Nanobody variants against a Hyphomicrobiales nitrate reductase

The target was nitrate reductase from Hyphomicrobiales, possibly a single domain of it: MGLLGAFRRRPPADAAARARVAETARRLGGFGPDVTLTVNEIVCADPACPGTETVILIMSPGARSRACKVAKPLDAVTEEDVAAALEG

The starting nanobody, numbered sequentially along its chain, was: DVQLVESGGGLVQPGGSLRLSCAASGFTFSSYIMGWFRQAPGKEREFIGAINESGGTTWYAYSEKGRFTISRDNSKNTLYLQMNSLRPEDTAVYYCAAIKALVAIHFPIHYWGQGTLVTVSS

All structures and outcomes were computed, so each comparison reflects a prediction about the interface and not a measured affinity.

The first mutant, I109->T + H110->F, altered the binder's CDR3, where I109 had formed a backbone hydrogen bond with target S65 and rested against S65 and R66, and H110 had touched target R64. Predicted binding was weaker than for the starting design, which remained the incumbent. The complex could not be modelled reliably, and the effects of the two mutations could not be separated.

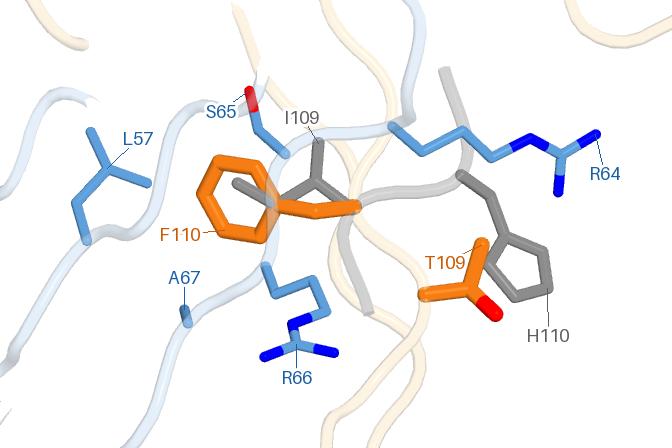
I109->T + H110->F with target L57, R64, S65, R66 and A67, showing old side chains in gray, new ones in orange and target residues in blue. Only one of the repeated predictions is pictured each time, with dashes for its possible hydrogen bonds; only those that persist from model to model count as bonds in the text.

F107->I replaced a CDR3 residue that paired its backbone with target A67 and lay against A67 and K69. This mutant was a poorer predicted binder. No dependable structure emerged, although the result suggested that hydrophobicity alone could not substitute for the flat ring.

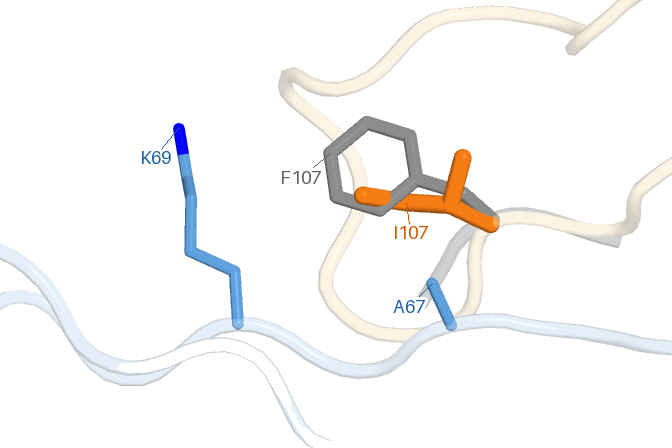
F107->I with target A67 and K69.

P108->E changed a CDR3 proline that had only grazed target R64, S65 and R66. The mutant was predicted to bind far more tightly and became the incumbent. E108 lay against target R64 and formed a salt bridge with it, while binder R45 lost its hydrogen bond to target T38 and binder W112 its packing against S65. An acid beside this arginine-rich stretch probably outweighed those losses, and removing the constraint of proline may also have helped.

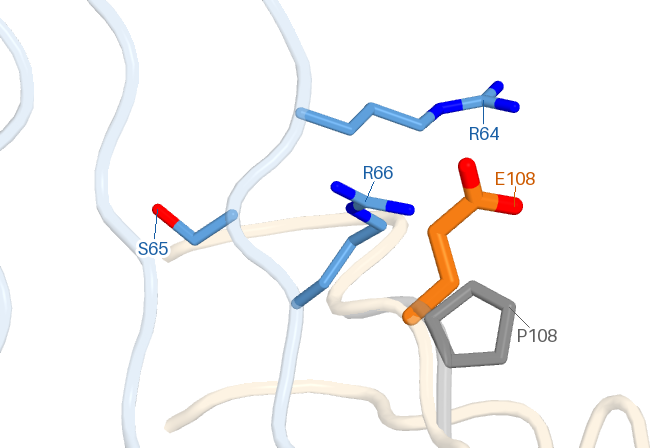
P108->E with target R64, S65 and R66.

With E108 in place, F107->Y added a hydroxyl to the ring that contacted target A67 and K69. Predicted binding was essentially unchanged, and F107 was kept. Tyrosine preserved the backbone bond and both packing contacts, consistent with the shared ring being the useful feature.

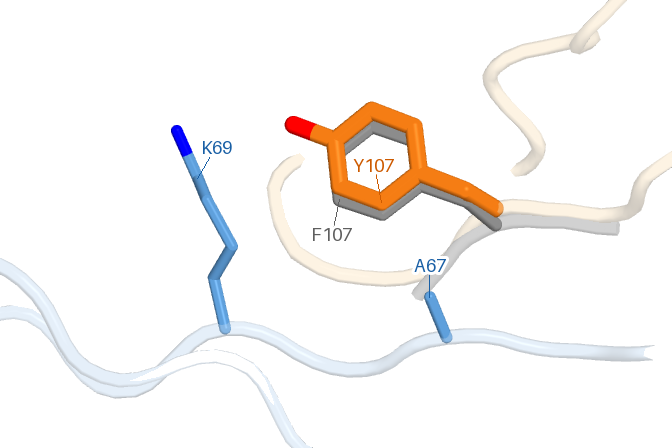
F107->Y with target A67 and K69.

F107->V put a small, branched side chain in place of the same ring on target A67 and K69. The mutant was predicted to bind far worse. Valine retained the backbone bond and the packing at A67 but no longer reached K69. Binder I109 also lost contact with target R66, but that had happened harmlessly with tyrosine, leaving the missing K69 contact as the likelier cause.

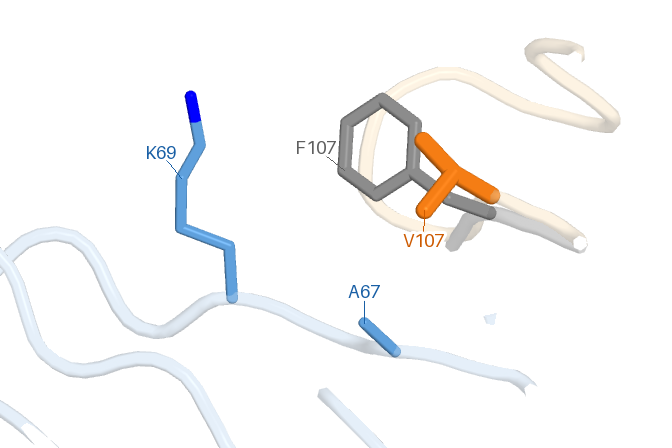
F107->V with target A67 and K69.

F107->T exchanged the phenylalanine beside target A67 and K69 for a small polar residue. Predicted binding was much weaker, and the binder could not be placed with confidence. Isoleucine, valine and threonine all branch at the beta carbon and lack a ring, so each presumably covered the aliphatic stem of K69 less well than an aromatic face did.

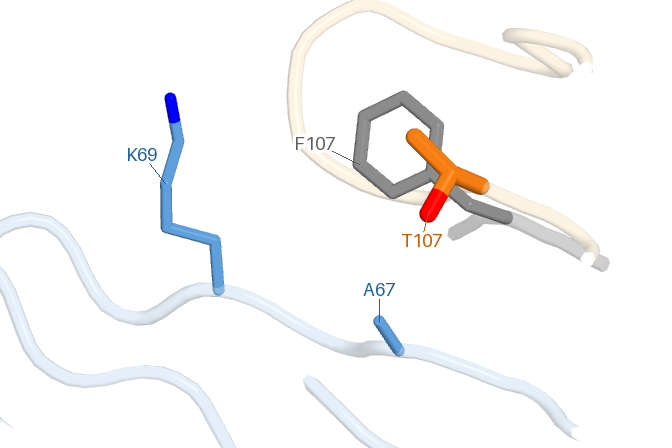
F107->T with target A67 and K69.

H106->F altered a CDR3 histidine that, in the incumbent, touched target C68 and the terminal G88. The mutant was predicted to bind about equally well and was not retained. Phenylalanine kept both contacts and added target R66, so extra nonpolar packing here apparently offered little.

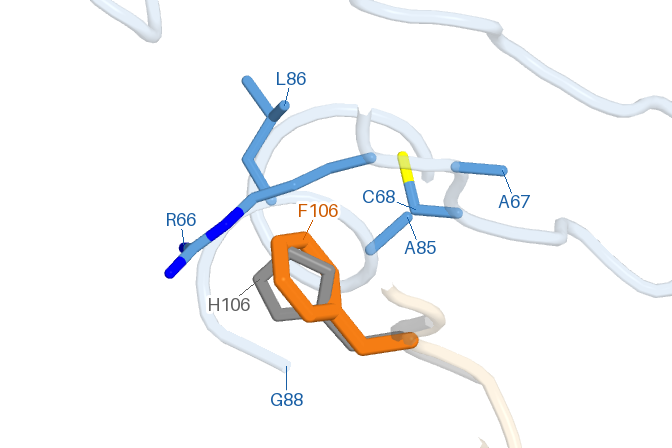
H106->F with target R66, A67, C68, A85, L86 and G88.

I105->V + I109->V shortened two CDR3 isoleucines. I105 had met target K69 through both a backbone bond and packing, and I109 had done likewise with S65 while also touching R66. The pair was expected to leave affinity much the same, and the incumbent stood. Both backbone bonds survived, V109 lost R66, and binder H106 gained target L86. These positions seemed to depend more on backbone pairing than on the extra methyl groups.

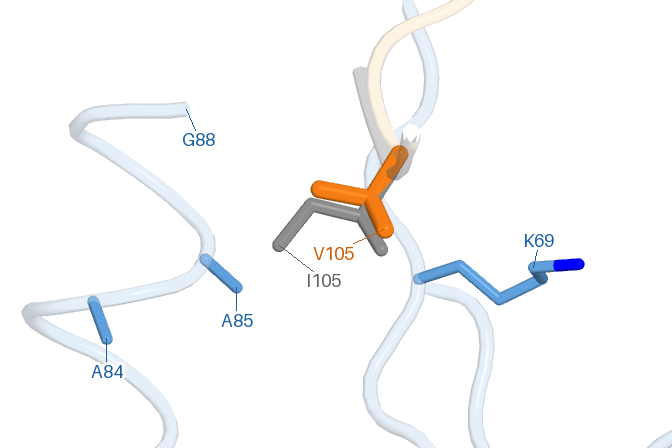
I105->V with target K69, A84, A85 and G88.

I105->R + H106->R introduced two arginines where I105 had contacted target K69 and H106 had contacted C68 and G88. This mutant was a better predicted binder, and both mutations were carried forward. R105 kept the backbone bond to K69 and lay against A84 in the target helix, while R106 touched E87 and G88 and hydrogen-bonded to the E87 backbone. Long side chains with hydrogen-bond donors plausibly suited the exposed carbonyls near the helix end, although this comparison could not divide the credit.

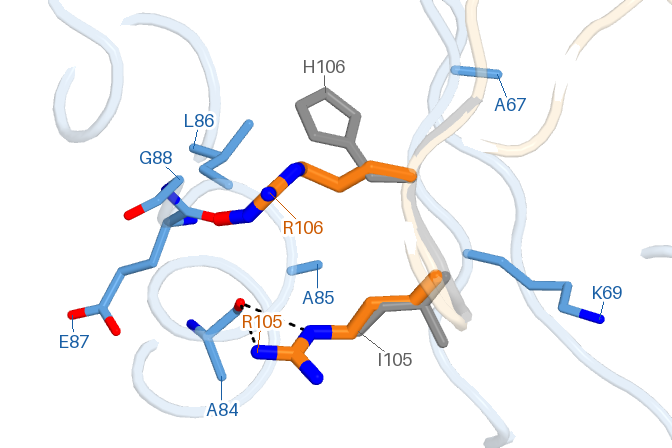
I105->R + H106->R with target A67, K69, A84, A85, L86, E87 and G88.

R105->I + R106->Q removed both arginines, the first from beside target K69 and A84 and the second from E87 and G88. Predicted binding hardly moved, so the arginines stayed. I105 maintained the backbone bond to K69, Q106 hydrogen-bonded to the backbone of target A85 and L86 and touched G88, and binder K65 gained a contact with target V43. Positive charge therefore appeared dispensable, and a donor at position 106 that reached the target backbone may have been what mattered.

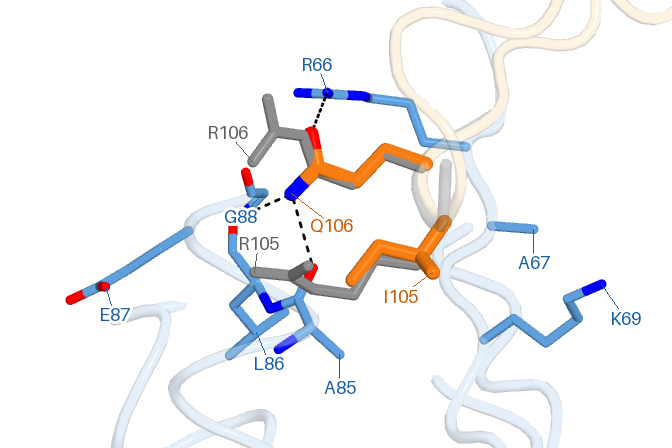
R105->I + R106->Q with target R66, A67, K69, A85, L86, E87 and G88.

A104->S modified a CDR3 alanine that only brushed target K69. The mutant was neither a better nor a poorer predicted binder and was set aside. Serine made no persistent contact, suggesting that its hydroxyl found no partner on the target.

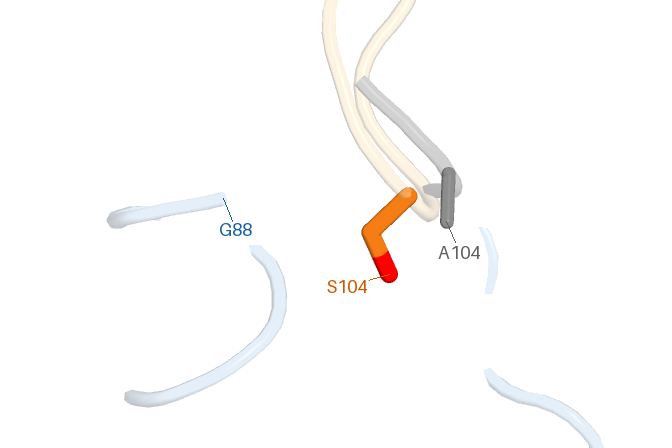
A104->S with target G88.

V103->S replaced a CDR3 valine that had no stable contact with the target in the incumbent. Predicted binding was stronger, and this mutant became the incumbent. Serine made no lasting contact either, although binder T57 in CDR2 gained a hydrogen bond to target D46. The local contacts did not explain the gain, which might have reflected a change in loop conformation.

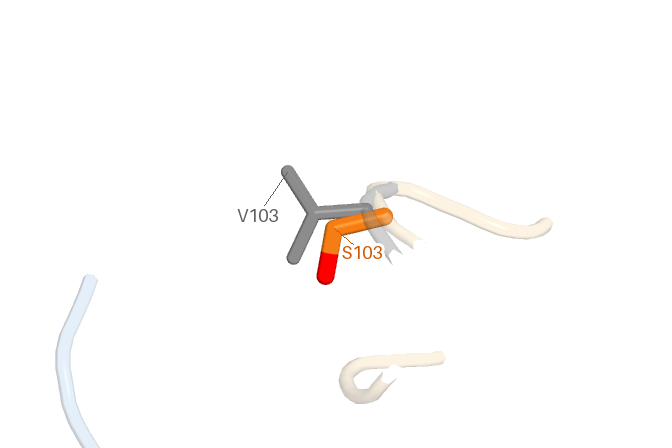
V103->S, with no target residue near enough to be drawn.

R106->E + H110->W reversed the charge of the residue beside target E87 and G88 and enlarged the ring resting on target R64. Together the mutations were expected to reduce affinity, and neither was kept. E106 formed a salt bridge with target R66 in place of the E87 and G88 contacts, and W110 still touched R64. However, binder E108 lost its salt bridge to R64, and binder R105 lost a contact with target A85. Either the missing donor at 106 or disturbance of R64 by the bulky tryptophan could have been responsible.

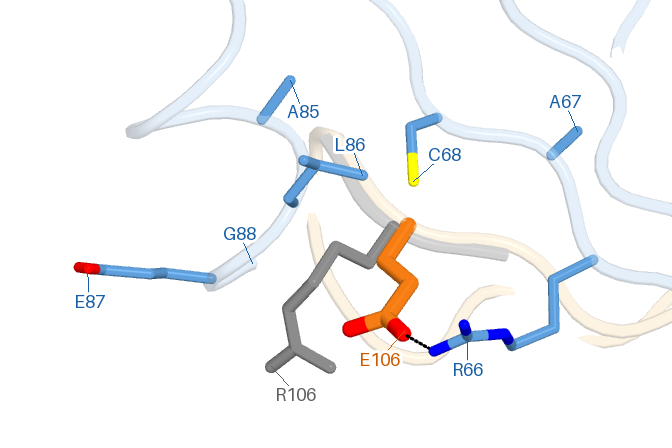
R106->E with target R66, A67, C68, A85, L86, E87 and G88.

F107->Y was then made in the newer incumbent, where the ring still lay on target A67 and K69. The mutant was predicted to bind about as tightly, and phenylalanine remained. Tyrosine kept the existing contacts and added a hydrogen bond to K69, while binder Y62 gained a contact with target R10. The extra bond may have done little more than replace one to water.

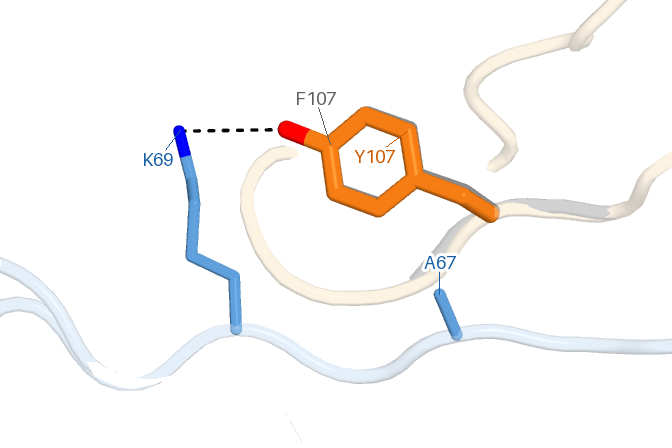
F107->Y with target A67 and K69.

T58->Q changed a CDR2 residue whose backbone was hydrogen-bonded to that of target A45. Predicted binding was similar, and threonine was retained. Glutamine made the same bond, which probably depended little on the side chain.

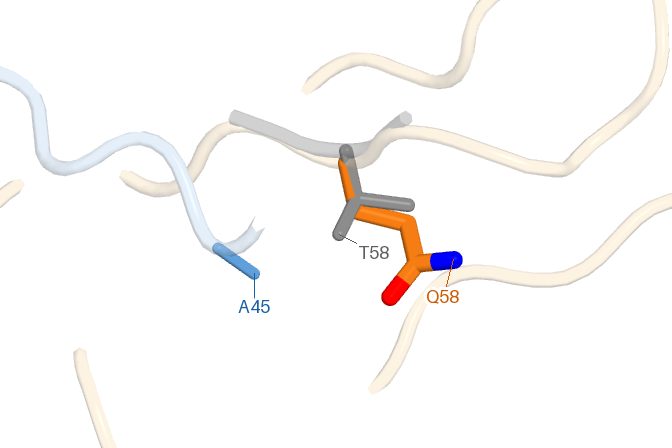
T58->Q with target A45.

G56->R + A104->E placed charges at a CDR2 position in marginal contact with target D46 and a CDR3 position in marginal contact with target K69. No appreciable change in affinity was predicted, and the incumbent was kept. Both new residues stayed at the fringe and formed no salt bridge, suggesting that complementary charges were of little use unless held close together.

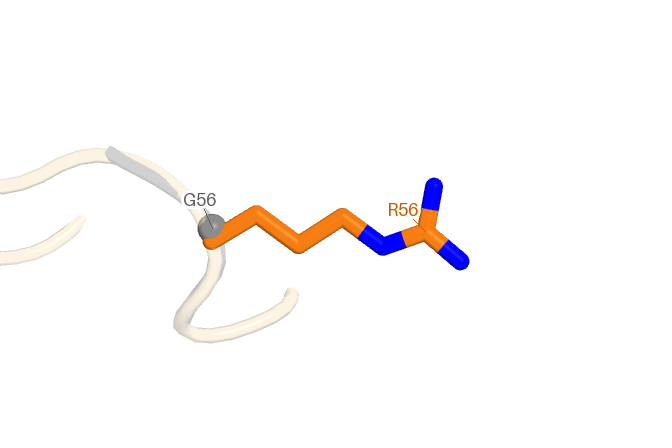
G56->R, with no target residue near enough to be drawn.

The best design overall carried V103->S + I105->R + H106->R + P108->E, had a confidently modelled interface, and was predicted to bind far more tightly than the starting nanobody. Its sequence was: DVQLVESGGGLVQPGGSLRLSCAASGFTFSSYIMGWFRQAPGKEREFIGAINESGGTTWYAYSEKGRFTISRDNSKNTLYLQMNSLRPEDTAVYYCAAIKALSARRFEIHYWGQGTLVTVSS

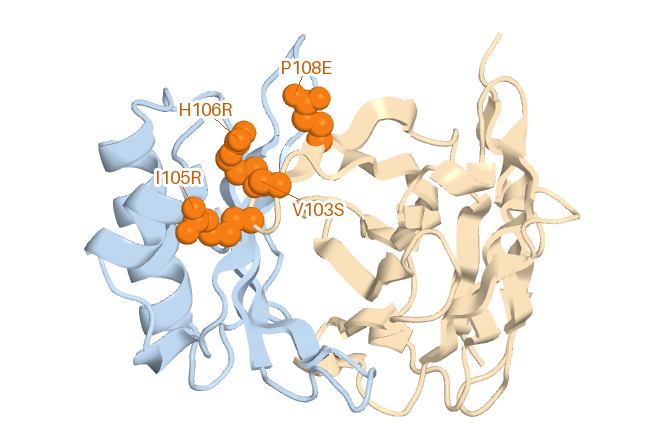
The whole final complex, with the target in pale blue, the binder in pale orange and the side chains that differ from the start as orange spheres.

Taken together, the predictions favored a binder whose CDR3 positions 105, 107 and 109 paired through the backbone with target K69, A67 and S65. Binder T58, Y60 and Y62 paired similarly with target A45, V43 and E41, supported by binder F37 on target L57, F47 on I42, and W59 on I42 and C44. Of this second group, only T58 was varied.

Among binder side chains, the predictions favored an aromatic ring at 107 against target A67 and K69, glutamate at 108 beside target R64, and serine over valine at 103. Position 106 appeared to prefer a long hydrogen-bond donor, arginine or glutamine, able to reach the backbone at the end of the target helix, whereas positions 56, 58, 104 and 105 tolerated the substitutions tried. The predictions disfavored beta-branched residues at 107, as well as I109->T + H110->F and R106->E + H110->W. Both pairs replaced H110, which made histidine the cautious choice there, although its contribution was never isolated.